# Editing a nanobody against a ModE family regulator

The target is a putative ModE family transcriptional regulator from Brevundimonas, possibly a single domain of it.

Target sequence: MSDAPRLWFQIRIGEGRFGPGKAELLAHIRDTGSISAAARAMSMSYRRAWTLLDAVNALTGVPVVETERGGASGGGAKLTPRGEALLAAYEQLRAALDVTAASTLRDLAAMDPAGE

Starting nanobody, numbered sequentially along the chain: QVQLQESGGGLVQPGGSLRLSCAASGLISRIKTMGWFRQAPGKEREFVAMILTKYAYADYADSVKGRFTISRDNGKNTVYLQMDSLKPEDTAVYYCAASSRDWDDLDYPEDYDSWGQGTQVTVSS

Modelled complex:
Amino acid sequence: MSDAPRLWFQIRIGEGRFGPGKAELLAHIRDTGSISAAARAMSMSYRRAWTLLDAVNALTGVPVVETERGGASGGGAKLTPRGEALLAAYEQLRAALDVTAASTLRDLAAMDPAGE
Amino acid sequence: QVQLQESGGGLVQPGGSLRLSCAASGLISRIKTMGWFRQAPGKEREFVAMILTKYAYADYADSVKGRFTISRDNGKNTVYLQMDSLKPEDTAVYYCAASSRDWDDLDYPEDYDSWGQGTQVTVSS
């Protein structure tokens, strides 16, 4: 019964897509500095996380994540400038859409699904 | 726990059609996505289609686009896979799956939390 109306969207870029899953992964990488930690936060495997990152790289045509050289630490990760820009654009759009949609979503939530 | 039950499999000639159904029960309020995967003998389970249960968003594997349509029954927790223009390479066990995620990147088996028992689809030439 927690089915309140909410906004869901994706950005289409050519034949590719940038939506909630890819955005969440980039956000976790930004916040944790680690692809492994980001994958764990999303309950996905490290390999699956790289599959998503490869898809994001295909959208941008350049790497969106920068890893440490193969040093003794075994690595860390951060978003490249292109990765930061993509995530920022997505987050800014989501925030603006949430504001714009607020009254509509409240009106939809007030409607009884069984027909008032 | 979520329980999933597939039905509608069978034997069909090339070019024929089948409609699979998957009924969800149990803790269904946690389901945000339902999808179909298939597994041919000796191969890994592969993505076929997915649908967000609360939105009009669906996605398909390239190999089935234009031939298969996923849909849901409003007011019930049942999803369907309409399979048209069937080919011998579509022969597989088809599995229904459910996820608590509402991402648009749910095309791997690990993205799904619950699985049905599978229903056999055989397209004989």
């Amino acid at each position: 019964m927690s089915d309140a109306p909410r906004l869901w969207f994706q950005i289409r870029i050519g034949e590719g897509r940038f939506g909630p899953g890819k955005a969440e992964l980039l956000a976790h990488i930004r916040d944790t500095g680690s692809i492994s930690a980001a994958a764990r936060a999303m309950s996905m495997s490290y390999r699956r996380a790289w599959t998503l990152l490869d898809a994001v790289n295909a959208l941008t045509g350049v790497p969106v994540v920068e890893t440490e050289r193969g040093g003794a630490s075994g690595g860390g990760a951060k978003l490249t400038p292109r990765g930061e820009a993509l995530l920022a654009a997505y987050e800014q759009l989501r925030a603006a859409l949430d504001v714009t949609a607020a009254s509509t979503l409240r009106d939809l939530a007030a409607m009884d699904p069984a027909g008032e | 726990q979520v329980q999933l039950q597939e039905s509608g499999g069978g034997l069909v000639q090339p070019g024929g059609s089948l409609r699979l159904s998957c009924a969800a029960s149990g803790l269904i309020s946690r389901i945000k996505t339902m999808g179909w995967f298939r597994q041919a003998p000796g191969k890994e389970r592969e993505f076929v289609a997915m649908i967000l249960t609360k939105y009009a968003y669906a996605d398909y594997a390239d190999s089935v686009k234009g031939r298969f349509t996923i849909s849901r029954d409003n007011g019930k927790n049942t999803v369907y896979l309409q399979m048209d223009s069937l080919k011998p390479e579509d022969t597989a066990v088809y599995y229904c799956a459910a996820s608590s995620r509402d991402w648009d990147d749910l095309d791997y088996p690990e993205d799904y939390d619950s699985w049905g028992q599978g229903t056999q689809v055989t397209v004989s030439s």

All structures here are computed models, so every effect on binding is a prediction, not a measurement.

## The CDR3 and CDR2 loops

Say we put Leu106→Met into the binder's CDR3: does the model show a gain, a loss or no real change in binding? No real change. Leucine only grazes the target's Arg48, and the similarly sized methionine does the same. A packing contact between binder Lys54 and target Asp3 also disappears. The starting design remains the reference, the best so far.

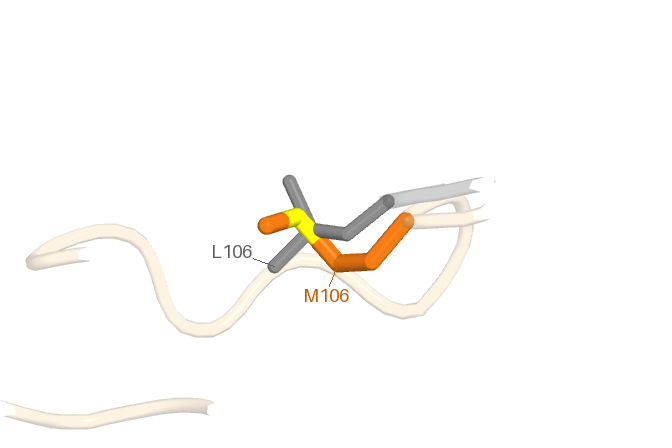
Leu106→Met, with the old side chain gray and the new one orange; target residues, blue in these close-ups, are too distant to be drawn here. Dashes in these pictures mark polar contacts in a single prediction; the text follows the consensus of the predictions, so the two can differ.

Does Tyr55→Phe, in CDR2, reduce the binder's predicted affinity? No, it increases it. Tyrosine packs against the target's Arg6 and Trp8 and hydrogen-bonds to Arg6. Phenylalanine keeps the packing without that bond, and binder Asp104 also loses a hydrogen bond to target Gln10. The ring seems to be what counts, perhaps because the hydroxyl gives up more in contact with water than it recovers. This candidate becomes the reference.

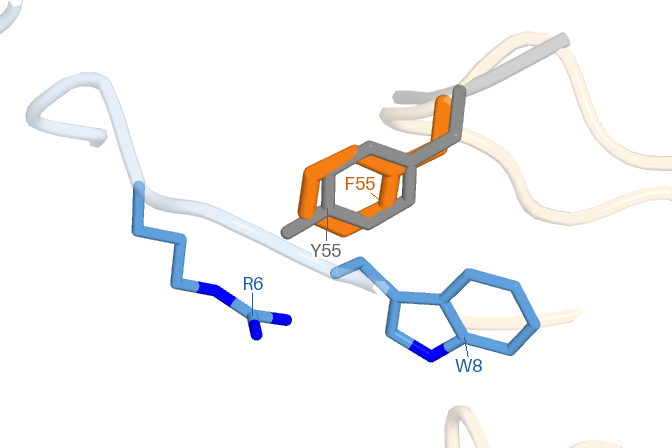
Tyr55→Phe beside the target's Arg6 and Trp8.

With Arg101→Met in CDR3, would the modelled binder hold the target more firmly? No, less firmly. Arginine hydrogen-bonds to the backbone of the target's Met42 and Ser43. Methionine's side chain has no donor to offer and merely brushes Met42, which probably explains the loss. Arg101 stays.

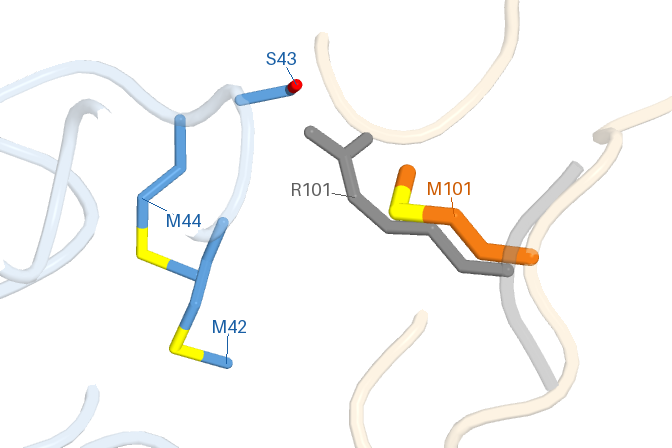
Arg101→Met with the target's Met42, Ser43 and Met44.

## The middle and end of CDR3

Is Asp105→Gln predicted to strengthen or weaken binding? To strengthen it. Aspartate forms a salt bridge with the target's Lys22. Glutamine hydrogen-bonds there instead, keeping the packing on Lys22 and Leu52 and a backbone hydrogen bond to Arg48. Meanwhile, binder Asp104 takes up a salt bridge with Lys22 and replaces binder Trp103 against target Pro20. Removing one of two adjacent negative charges may let the other settle into a better position. The reference now includes Gln105.

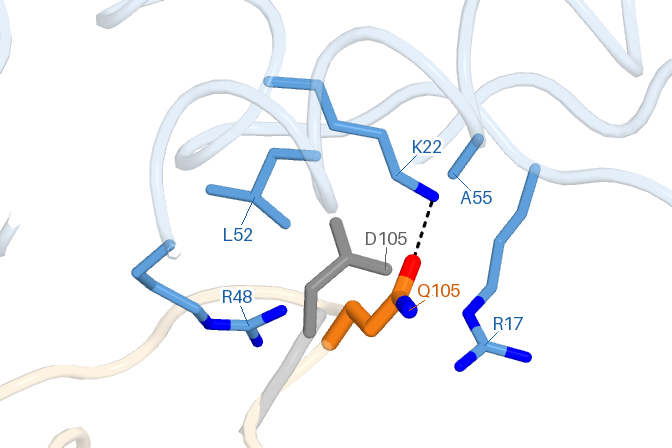
Asp105→Gln among the target's Arg17, Lys22, Arg48, Leu52 and Ala55.

Is Asp104→Ser bad news for predicted binding? Yes, very bad: the model no longer places the binder with confidence. Aspartate packs against the target's Trp8, Gly19 and Pro20, hydrogen-bonds to the Gly19 backbone and pairs with Lys22. Serine is shorter and uncharged, so it probably cannot sustain this network. The reference keeps Asp104.

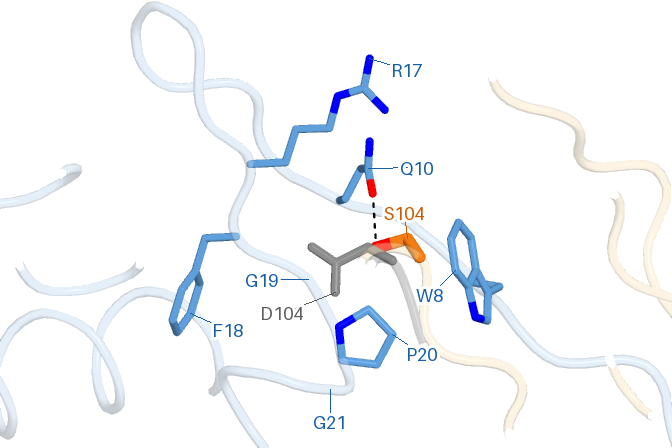
Asp104→Ser near the target's Trp8, Gln10 and the stretch from Arg17 to Gly21.

Is the binder expected to bind better with Leu106→Trp? No, far worse, and no reliable bound arrangement emerges. Leucine's faint contact with the target's Arg48 does not explain this. Since methionine is tolerated, one possibility is that a bulky, rigid ring disturbs the shape of CDR3. Leu106 is retained.

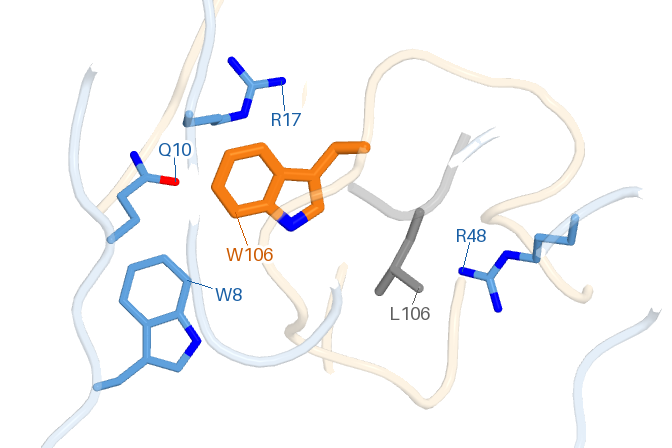
Leu106→Trp with the target's Trp8, Gln10, Arg17 and Arg48.

Say we combine Tyr108→Pro and Asp111→Gly: what happens to predicted binding? It suffers a large loss, leaving the binder's position uncertain. In the reference, Tyr108 lies against the target's Arg48 and Thr51, while Asp111 forms a salt bridge with Arg48. The edits remove both an aromatic ring and a charge, and proline and glycine can each alter a loop's backbone. We cannot divide the blame, and neither edit is kept.

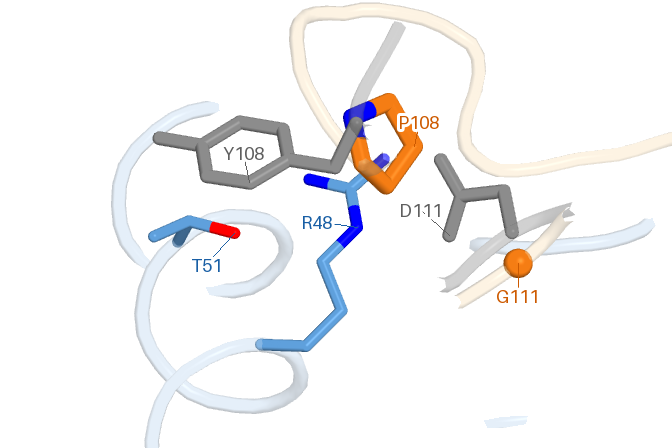
Tyr108→Pro and Asp111→Gly, laid onto the earlier design's pose, with the target's Arg48 and Thr51.

Do Trp103→Tyr and Leu106→Tyr together reduce predicted affinity? Yes, sharply, and the model finds no convincing complex. Trp103 rests on the target's Gly21, Met42 and Met44, a largely nonpolar patch that a smaller ring might cover poorly. But tyrosine also puts a ring at position 106, where tryptophan alone is very damaging. Either edit could be responsible, and the reference is unchanged.

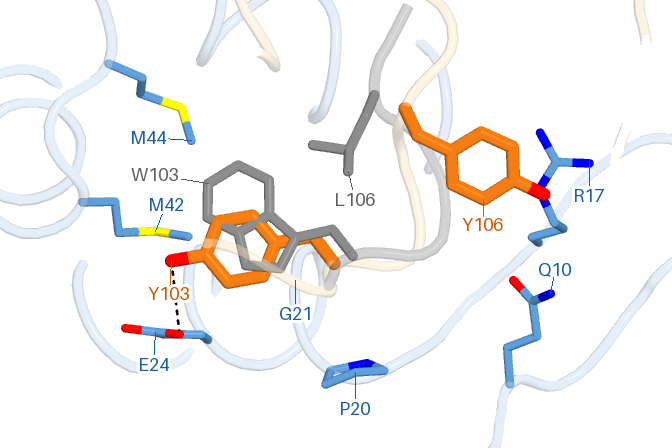
Trp103→Tyr and Leu106→Tyr, with target residues including Gly21, Glu24, Met42 and Met44.

## Around the target's Arg17, Lys22 and Arg48

Given Asp59→Glu in CDR2 and Tyr108→His in CDR3, would the binder be expected to hold on more firmly? Yes, more firmly. Asp59 pairs only with the target's Arg17, whereas glutamate, one carbon longer, also reaches Arg12 on the target's strands. His108 keeps tyrosine's packing on Arg48 but not on Thr51, and binder Tyr57 gains a hydrogen bond to target Gln10. The extra salt bridge is a plausible cause, though neither edit is tested alone. Both enter the reference.

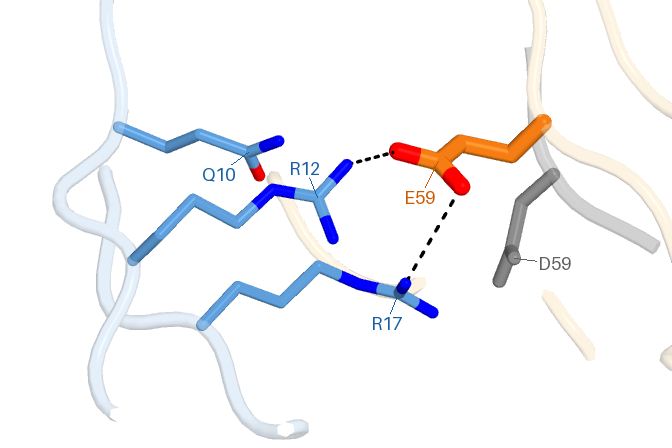
Asp59→Glu with the target's Gln10, Arg12 and Arg17.

Is the candidate with Asp104→Gln and Gln105→Asp predicted to bind more strongly or more weakly? Much more weakly. In the reference, Asp104 hydrogen-bonds to the backbone of the target's Gly19, Gly21 and Lys22, at the start of a helix, and pairs with the Lys22 side chain. Gln104 instead contacts the target's Trp8, Phe9 and Gln10, while Asp105 forms salt bridges with Arg17 and Lys22.

The net charge is unchanged, which suggests that its placement matters: exposed backbone NH groups at the start of a helix suit a carboxylate. The swap also undoes the earlier favorable edit at 105, so both edits may contribute. Both are discarded.

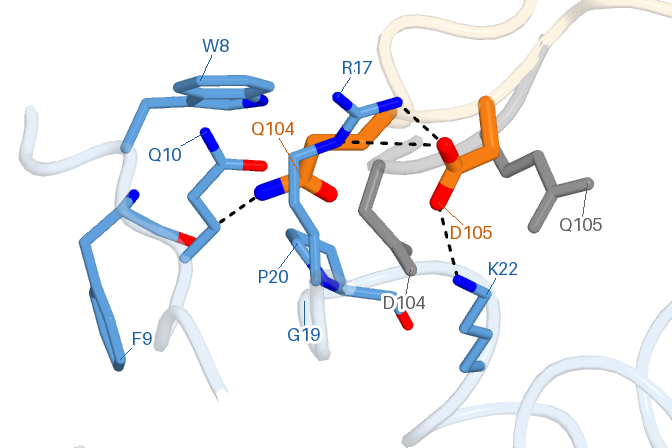
Asp104→Gln and Gln105→Asp, with target residues including Trp8, Phe9, Gln10, Arg17, Gly19 and Lys22.

And Asp104→Asn by itself: is that bad news for binding in the model? Yes, it is. Asparagine has nearly the shape of aspartate but no charge. It hydrogen-bonds to the target's Gln10 and Lys22, yet loses the salt bridge and the bonds to the target's backbone. The drop is smaller than with serine, but shape alone appears insufficient. Asp104 stays.

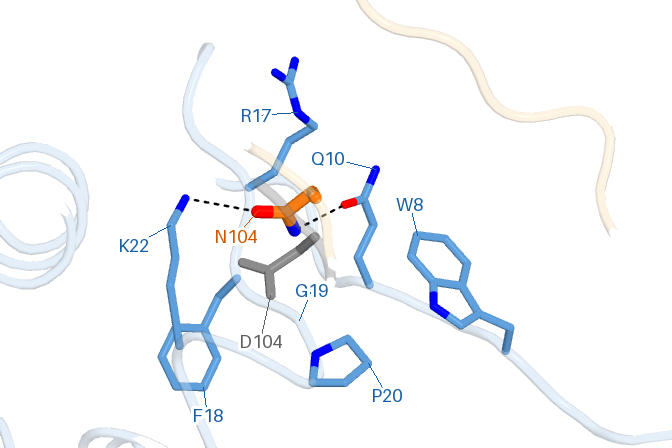
Asp104→Asn with target residues including Gln10, Gly19, Pro20 and Lys22.

## Around the target's Arg6 and Trp8

Does the modelled binder bind better with Lys54→Asn in CDR2? No, about the same. Lysine forms a salt bridge with the target's Asp3, while asparagine only skims Asp3 and Arg6. That bridge apparently adds little, perhaps because it lies near the end of the target chain, where flexibility is common. The reference keeps Lys54.

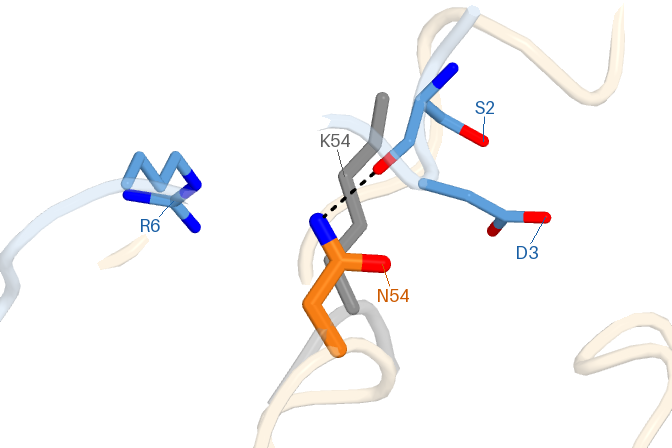
Lys54→Asn near the target's Ser2, Asp3 and Arg6.

Say we make Phe55→Tyr together with Asp111→Trp: is the prediction a gain, a loss or neither? A large loss, with no dependable placement of the binder. Phe55 packs on the target's Arg6 and Trp8, and Asp111 pairs with Arg48. Since the starting design accommodates Tyr55, suspicion falls more on replacing a small acid with a bulky neutral ring at 111, though the pair cannot prove it. Neither edit goes forward.

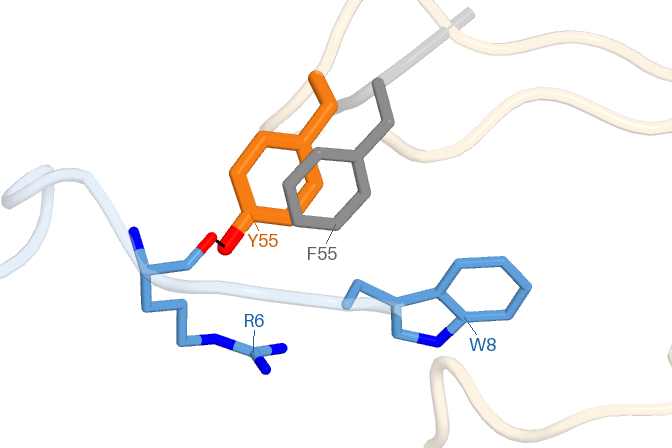
Phe55→Tyr beside the target's Arg6 and Trp8.

Does Tyr57→Val, also in CDR2, lower predicted affinity? No, it seems steady. Tyrosine packs on the target's Trp8 and hydrogen-bonds to Gln10 and Arg12. Valine keeps only the packing, suggesting that those hydrogen bonds contribute little overall. With no gain, Tyr57 remains.

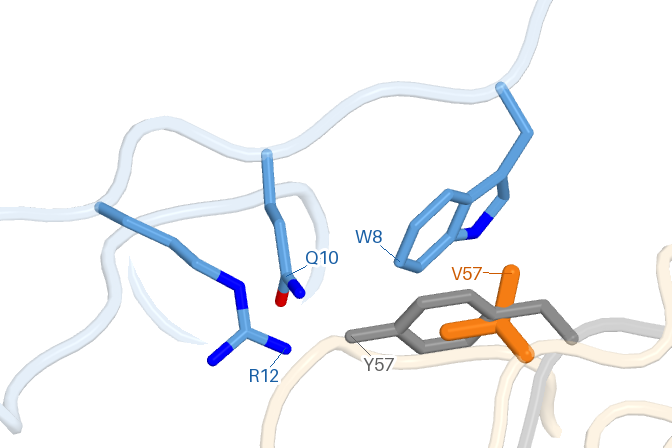
Tyr57→Val with the target's Trp8, Gln10 and Arg12.

With Lys54→Asp in CDR2 and Asp102→Glu in CDR3, would the predicted hold be firmer? Yes, it would. Position 54 trades a salt bridge with the target's Asp3 for one with Arg6. Glu102 preserves aspartate's salt bridge with Arg6, along with its packing and backbone hydrogen bond to Trp8. Binder Asp104 also gains packing on target Gln10. Two acids now meet Arg6, which may help offset the nearby positive charge of binder Lys32. The credit belongs to the pair, and both join the reference.

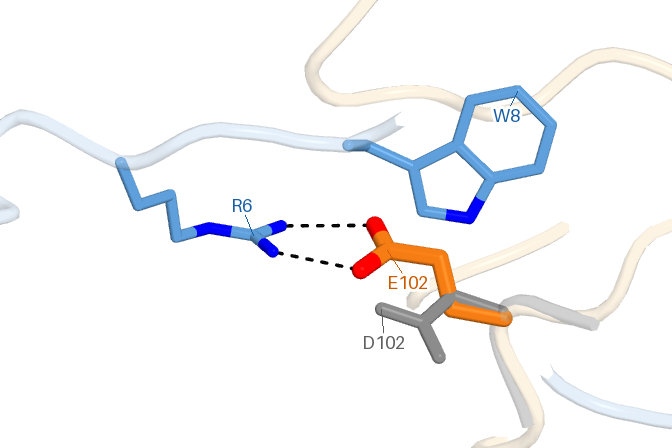
Asp102→Glu with the target's Arg6 and Trp8.

Is Tyr57→Met predicted to strengthen or weaken binding? Neither; it stays about the same. Methionine loses tyrosine's hydrogen bond to the target's Gln10 but still packs against Trp8. As with valine, a nonpolar contact seems sufficient here. The reference keeps Tyr57.

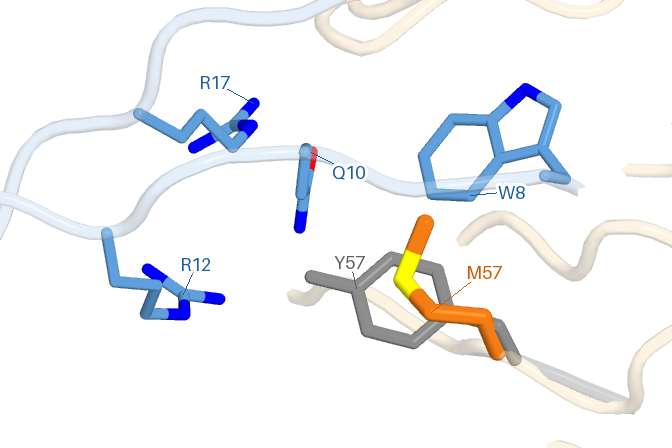
Tyr57→Met with the target's Trp8, Gln10, Arg12 and Arg17.

Is Phe55→Tyr on its own bad news for predicted binding? Yes, it weakens it. Phenylalanine now packs on the target's Arg6, Leu7 and Trp8. Tyrosine regains the hydrogen bond to Arg6 but loses the Leu7 contact. The comparison favors the plain ring in both directions, so an added hydrogen bond need not mean an improvement. Phe55 stays.

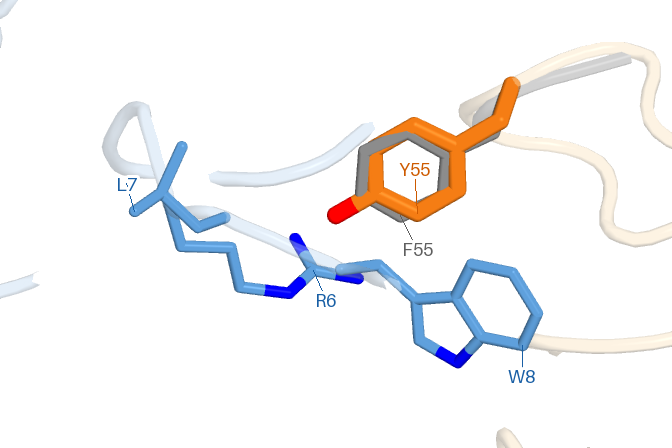
Phe55→Tyr against the target's Arg6, Leu7 and Trp8.

## What this target wants from a binder

The best design carries Lys54→Asp, Tyr55→Phe, Asp59→Glu, Asp102→Glu, Asp105→Gln and Tyr108→His. It is predicted to bind far better than the starting design, with a confidently modelled interface.

Final sequence: QVQLQESGGGLVQPGGSLRLSCAASGLISRIKTMGWFRQAPGKEREFVAMILTDFAYAEYADSVKGRFTISRDNGKNTVYLQMDSLKPEDTAVYYCAASSREWDQLDHPEDYDSWGQGTQVTVSS

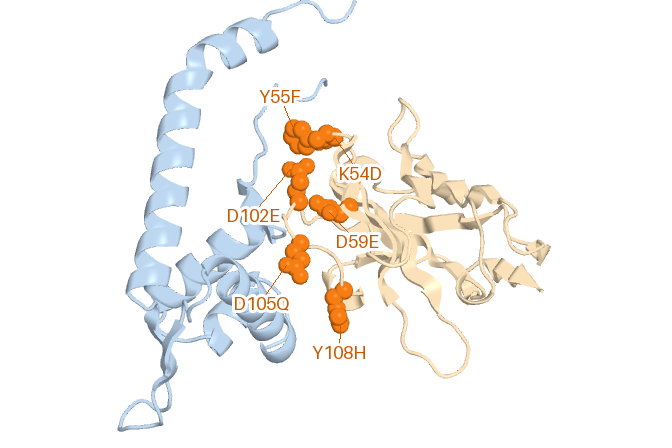
The final complex, with the target pale blue, the binder pale orange and side chains that differ from the start as orange spheres.

The predictions favor acids placed precisely against a positively charged surface. The clearest case is the binder's Asp104, which meets the target's backbone from Gly19 to Lys22 and pairs with the Lys22 side chain, with neutral Gln105 preferred beside it. Binder Asp54 and Glu102 face target Arg6, and binder Glu59 faces target Arg17, although these edits are only tested in pairs. The target's Arg48 draws salt bridges from binder Asp107 and Asp111, and packing from His108 and Glu110.

Around the target's Trp8, the models favor nonpolar packing: phenylalanine at binder position 55, and tyrosine, valine or methionine about equally at 57. The binder's Trp103 covers target Met42 and Met44, while its Arg101 donates hydrogen bonds to the backbone of target Met42 and Ser43.

The predictions argue against removing the charge at binder position 104, replacing Arg101 with a nonpolar side chain, adding a hydroxyl at 55 or placing a bulky ring at 106. They also counsel caution with Trp103 and Asp111, since every candidate that replaces either fares far worse, though always with a second edit present.